Client: The target is FliS, a flagellar secretion chaperone from Gammaproteobacteria: MYSTNSAAAQYKRINTESALEQANPHQLIQMLMNGAIERLIQAKAAMQNGDIPLKGLLLGKATMIIAGLQSSLDPKHSRDLVDNLDALYDYMQRRLLEANIKNDPVMIDEVSNLMRTVKSAWDAIAPAA

The starting design is this 78-residue minibinder: PPGMSPSERKYYEEFMKEKKAFLEALKAALDLIYAVMEGKDIKKPLKELKKRIKEFAKFGQEWLTELFEYFLKKGEAQ

Here is the predicted structure of the unmutated complex.
């Protein structure tokens, strides 16, 4: 209803309650993960409403964000972790393409759930204030 | 990919242009963030992110453009 679609406004409300107001890559990645999940929710709704053009647009946006998450993986981290996340992000992108082609909302849910799992792990490694 | 119709190929090419601009803006945002965290000079990363935001904004992705601008302003405040 209000400016809940604004990325900066949404993240600012969350961060106002946190001692971690500093710019950092953890925050940027959190915002991208939330943005992807939001687009997937909207894409599922568009698909179920029969709005094929909006569904395609929203799945494309989510796919682009996931490609960004994949490209942001730092090779200085654990090789096994980076390789596993790279493969998972690649799978998500391929699965969303298939979901769009088959018009299958269950596949959108699958990717949404995978992203929520990755986000939960990502959120848990944030330093406590 | 091979086998695309002409209209599918045009859509794919436009999507790839947008994706490239997004990835460049994301890289510039990360470069700025790391420069700030490491206490390095931020003039070049700041200028680069401003440039990439202007180019990405042409695609009308308001939410993502605002996300990059949010980090630009946080970097400027350092």
């Amino acid at each position: 209803m209000y400016s809940t679609n604004s990325a900066a406004a949404q993240y600012k409300r969350i961060n106002t309650e946190s001692a971690l107001e500093q710019a950092n890559p953890h925050q940027l990645i959190q915002m991208l993960m939330n943005g992807a999940i939001e687009r997937l929710i909207q894409a599922k709704a568009a698909m179920q409403n029969g709005d094929i053009p909006l569904k395609g647009l929203l799945l494309g946006k989510a796919t682009m964000i996931i490609a960004g998450l994949q490209s942001s993986l730092d090779p200085k981290h654990s090789r096994d972790l980076v390789d596993n996340l790279d493969a998972l992000y690649d799978y998500m992108q391929r699965r969303l393409l298939e979901a769009n082609i088959k018009n299958d909302p269950v596949m959108i849910d699958e990717v949404s759930n995978l992203m929520r799992t990755v986000k939960s792990a990502w959120d848990a490694i944030a330093p406590a204030a | 990919p091979p086998g695309m119709s002409p209209s599918e190929r045009k859509y794919y090419e436009e999507f790839m242009k947008e994706k490239k601009a997004f990835l460049e803006a994301l890289k510039a945002a990360l470069d700025l963030i790391y420069a700030v965290m490491e206490g390095k000079d931020i003039k070049k990363p700041l200028k680069e992110l401003k440039k990439r935001i202007k180019e990405f904004a042409k695609f009308g992705q308001e939410w993502l453009t605002e996300l990059f601008e949010y980090f630009l302003k946080k970097g400027e405040a350092q």

How does it sit?

Consultant: All structures and binding outcomes here are predictions from modelling, not measurements. The binder's first and third helices cover a largely hydrophobic face of FliS. On the first, F15, F22, L26, L30 and I33 run from target M64 past L32 and L28 to P25. On the third, W63, L64, L67 and F71 meet target R39, I65, M31 and L28. This is our initial working design, against which each candidate is compared.

Client: What happens with K to M at position 19 and L to Y at position 64?

Consultant: That candidate ranks far worse. In the working design, K19 rests on target M64 and L64 on target I65. The candidate has no reliable pose. Tyrosine may be too bulky beside target I65, but either replacement could be responsible.

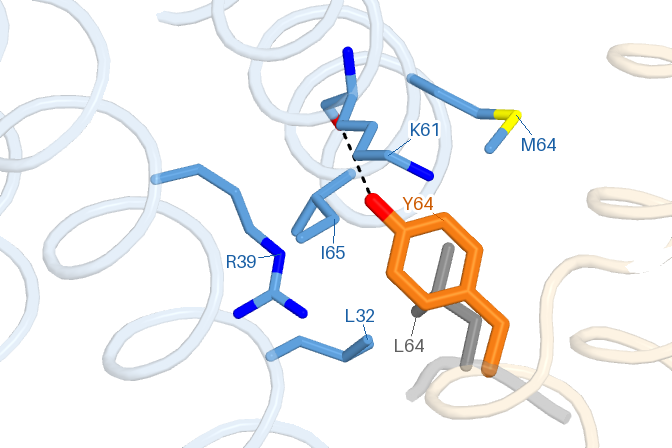
L to Y at position 64 near target K61, M64 and I65, with the old side chain gray, the new one orange and target residues blue. Throughout, dashed lines are the polar contacts of just the one model drawn; the text goes by what most predictions agree on, which may be fewer bonds.

Client: And A to M at position 29, with I to T at position 33?

Consultant: The pair is predicted to weaken binding, and its placement is uncertain. Binder A29 only grazes target L28, while I33 covers target N24, P25 and L28. Smaller, polar threonine plausibly covers that patch less well.

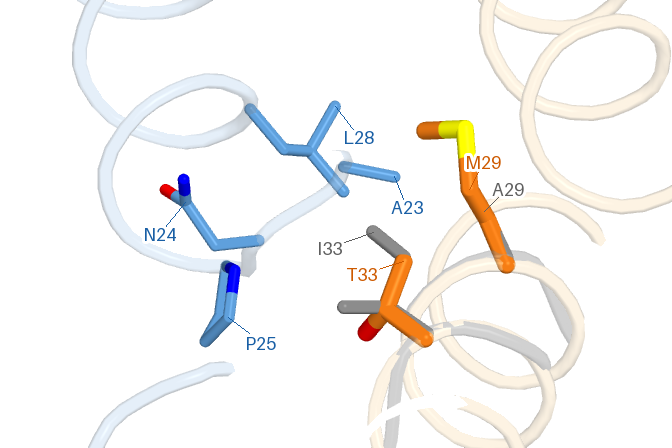
I to T at position 33 and A to M at position 29, laid onto the earlier pose beside target N24, P25 and L28.

Client: How about K to L at position 19 and K to A at position 74?

Consultant: It comes out far behind in the prediction, with no dependable pose. Binder K74, on the third helix, touches target A23 and hydrogen-bonds to target Q27. Alanine cannot form that side-chain bond, though changing K19 may also contribute.

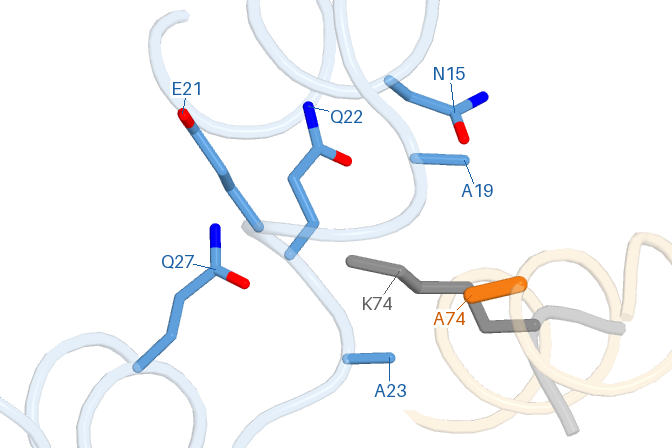
K to A at position 74, with target Q22, A23 and Q27.

Client: Suppose we use F to T at position 22 and K to F at position 74?

Consultant: This is expected to be a much weaker binder, and no clear pose emerges. Binder F22 lies among target L32, M64, I65 and G68, a hollow that threonine probably underfills. Phenylalanine also lacks the group K74 uses to bond with target Q27.

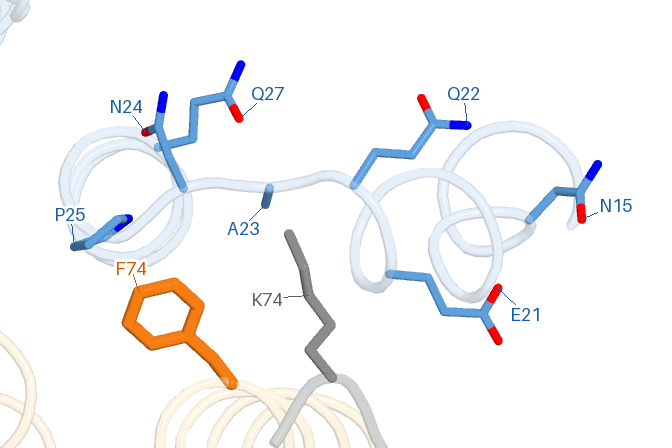
K to F at position 74, with target Q22, A23 and Q27.

Client: What of E to Q at position 18 and L to T at position 23?

Consultant: It ranks about level, so the working design stays. Binder Q18 touches target M64 as E18 does, and T23 settles against target S71, which L23 only brushes. Binder K19 loses target M64, and Y70 loses target Q27 and M31, suggesting those contacts are dispensable or offset here.

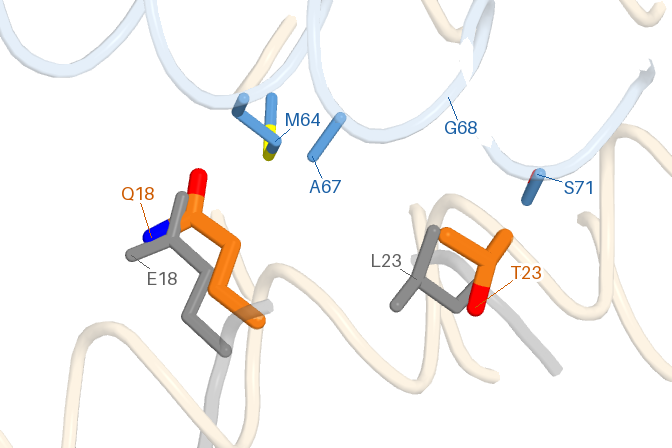
L to T at position 23 and E to Q at position 18, with target M64, G68 and S71.

Client: And K to A at position 19, with E to Y at position 66?

Consultant: That underperforms in silico, without a trustworthy pose. Alanine shortens the side chain that reaches target M64. Binder E66, on the third helix, merely skims target S6, A7 and A8, so its contacts explain little.

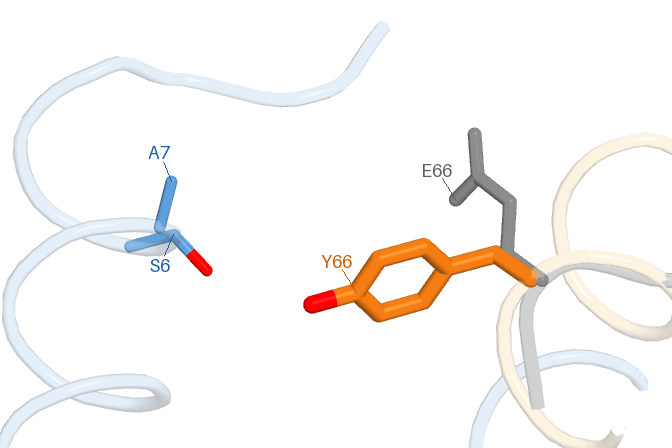
E to Y at position 66, with target S6 and A7.

Client: What does F to M at position 15 do alongside E to R at position 66?

Consultant: Together they are predicted to weaken binding sharply, leaving the pose unresolved. Binder F15 lies over target G60 and M64. Glycine leaves a flat surface that may suit a ring better than flexible methionine, but the charge reversal at binder position 66 clouds that inference.

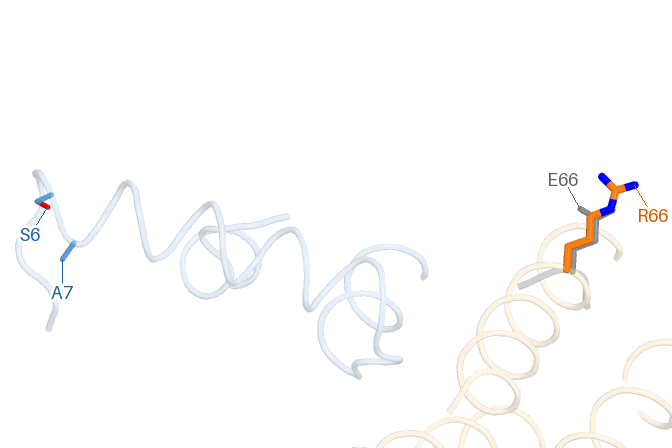
E to R at position 66, with target S6 and A7.

Client: How does L to Y at both positions 26 and 67 fare?

Consultant: It ranks far worse and cannot be placed with confidence. Binder L26 meets target L28, L32 and G68, while L67 meets target L28 and M31. Tyrosines probably crowd this hydrophobic centre and bury hydroxyls without partners.

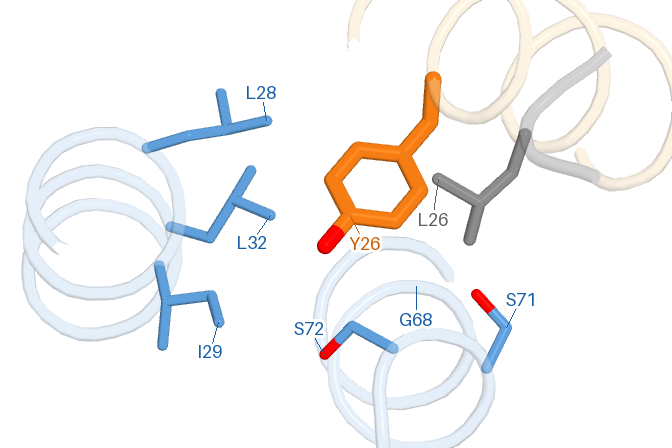
L to Y at position 26, with target L28, L32 and G68.

Client: And E to D at both positions 18 and 66?

Consultant: Predicted binding is essentially unchanged, and we keep the working design. Both side chains shorten but stay acidic. Binder D18 now only grazes target M64, and D66 still skims target A7 and A8, so length seems to matter little here.

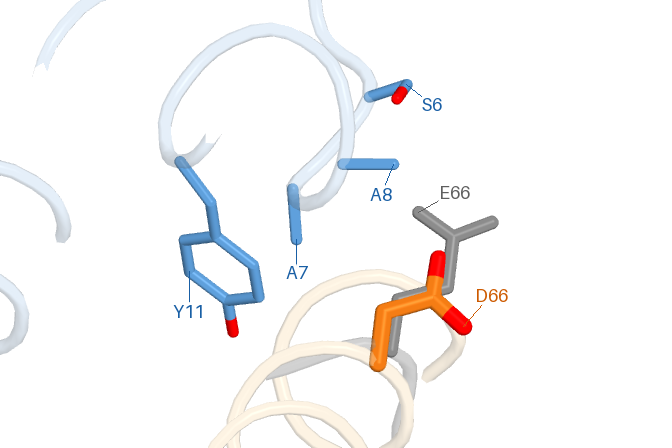
E to D at position 66, with target S6, A7 and A8.

Client: What about M to L at position 4 and Y to R at position 34?

Consultant: This candidate comes out ahead in the prediction and becomes the working design, carrying both replacements. Binder position 4, in a loop, has no lasting target contact either way. Y34, on the first helix, rests on target P25, whereas R34 has no stable partner. The contacts do not explain the gain.

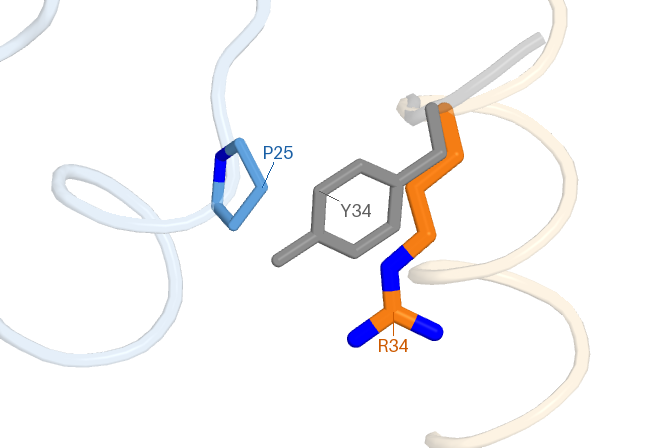
Y to R at position 34, with target P25.

Client: From there, what about L to I at both positions 23 and 26?

Consultant: It ranks worse. Binder I23 gains packing on target S71, but I26 loses target L28 while keeping L32 and G68. Elsewhere, binder F22 gains target G68 and K74 loses its hydrogen bond to target Q27. Isoleucine branches nearer the backbone, which may shorten its reach at position 26.

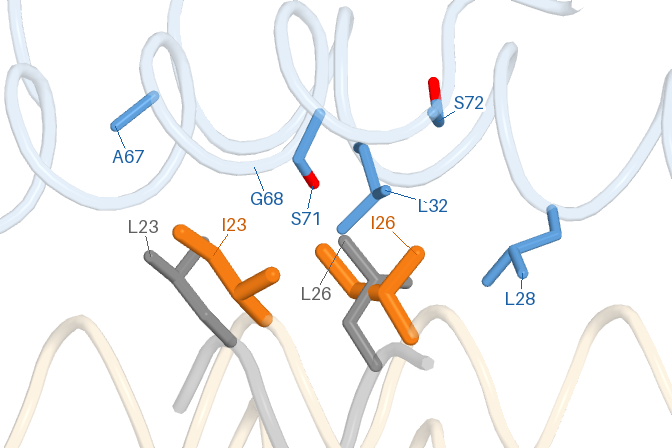
L to I at positions 26 and 23, with target L28, L32, G68 and S71.

Client: And K to A at position 19, with L to F at position 30?

Consultant: A much weaker binder is expected, with no convincing pose. Binder L30 fits against target P25 and L28, where a ring may lack room. Still, every candidate replacing K19 has fallen behind, always with a second replacement, so the cause stays open.

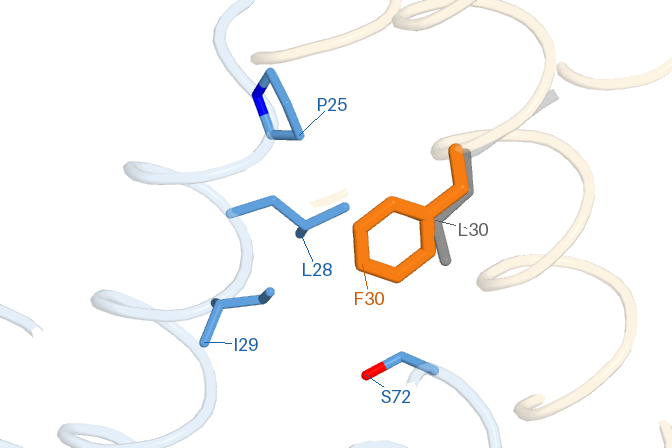
L to F at position 30, with target P25, L28 and S72.

Client: How about E to Q at position 66 and F to I at position 71?

Consultant: It underperforms badly in silico, and the pose is uncertain. Binder E66 has no persistent contact in the working design, whereas F71 spans target A23, Q27, L28 and M31. Losing that broad ring is the likelier cause.

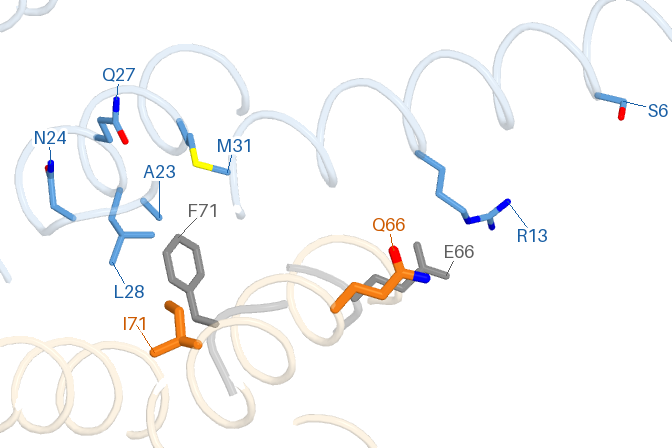
F to I at position 71 and E to Q at position 66, with target A23, Q27, L28 and M31.

Client: What happens with Q to D at position 61 and E to S at position 66?

Consultant: The pair is predicted to strengthen binding greatly, and both enter the working design. Binder Q61, in the loop before the third helix, simply leans on target K61; D61 forms salt bridges with target R39 and K61. Binder S66, like E66, makes no lasting contact. An acid meeting these basic residues is the likely explanation, though it is never tested alone.

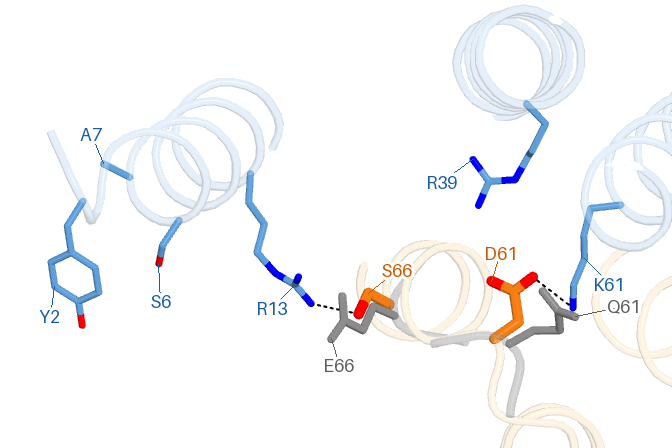
Q to D at position 61 and E to S at position 66, with target R39 and K61.

Client: And A to F at position 29, with F to Y at position 71?

Consultant: That ranks far worse. Binder F29 presses on target L28. Y71 hydrogen-bonds to target Q27 and the backbone of L28, but loses target M31. The pose shifts: binder L32 and V36 reach target L20, while L30 leaves target P25 and L28, and I33 leaves target N24. The new contacts apparently cannot compensate for the displaced packing.

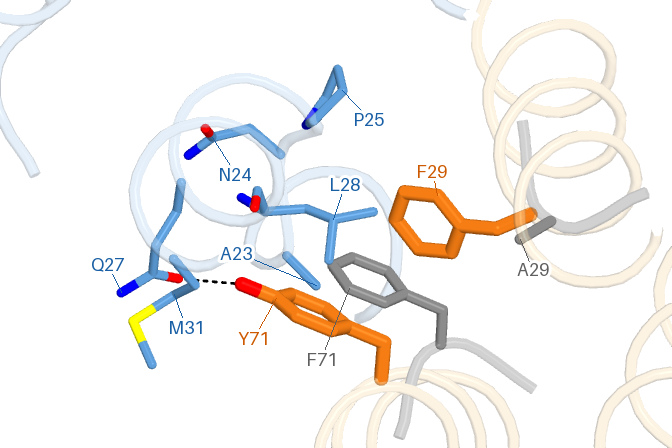
F to Y at position 71 and A to F at position 29, with target Q27, L28 and M31.

Client: What of F to H at position 15 and L to V at position 64?

Consultant: It comes out behind in the prediction. Binder H15 keeps target G60 but loses target M64. Binder V64 loses target I65 and only brushes target R39 and M64. Both are smaller, which probably loosens the hydrophobic packing.

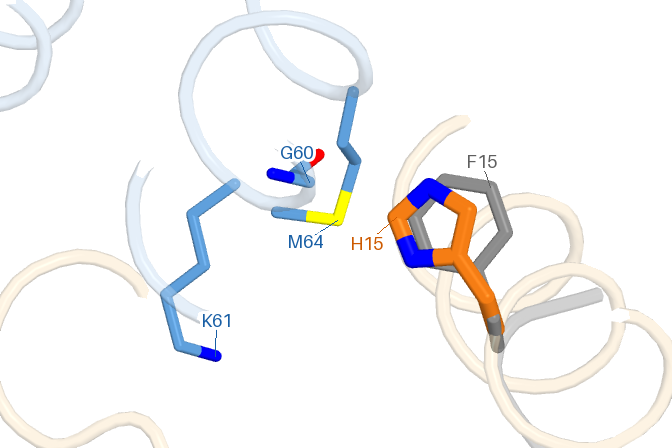
F to H at position 15, with target G60, K61 and M64.

Client: Which design is best overall?

Consultant: The one carrying L4, R34, D61 and S66. It ranks far better than the start, with a confidently modelled interface in which binder E18 also forms a salt bridge with target K61.

Its sequence is: PPGLSPSERKYYEEFMKEKKAFLEALKAALDLIRAVMEGKDIKKPLKELKKRIKEFAKFGDEWLTSLFEYFLKKGEAQ

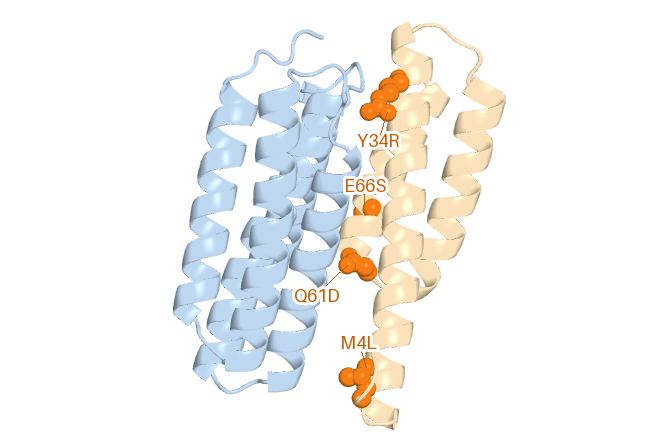
The final complex, with the target pale blue, the binder pale orange and side chains that differ from the start as orange spheres.

Client: So what does this target want from a binder?

Consultant: The predictions favor closely fitted hydrophobic side chains with an acidic edge, although paired replacements make individual roles inferences. On the binder, that means phenylalanine at 15 and 22 around target M64 and at 71 over target M31; leucine at 26, 30 and 67 around target L28 and at 64 against target I65; and isoleucine at 33 over target P25. They also favor aspartate at 61, facing target R39 and K61, and keeping lysine at 19 and 74. Binder positions 18, 23 and 66 tolerate some polar replacements, and 34 needs no ring. Avoid shrinking the hydrophobic anchors, swapping the interface leucines for aromatics, or adding bulk at 29.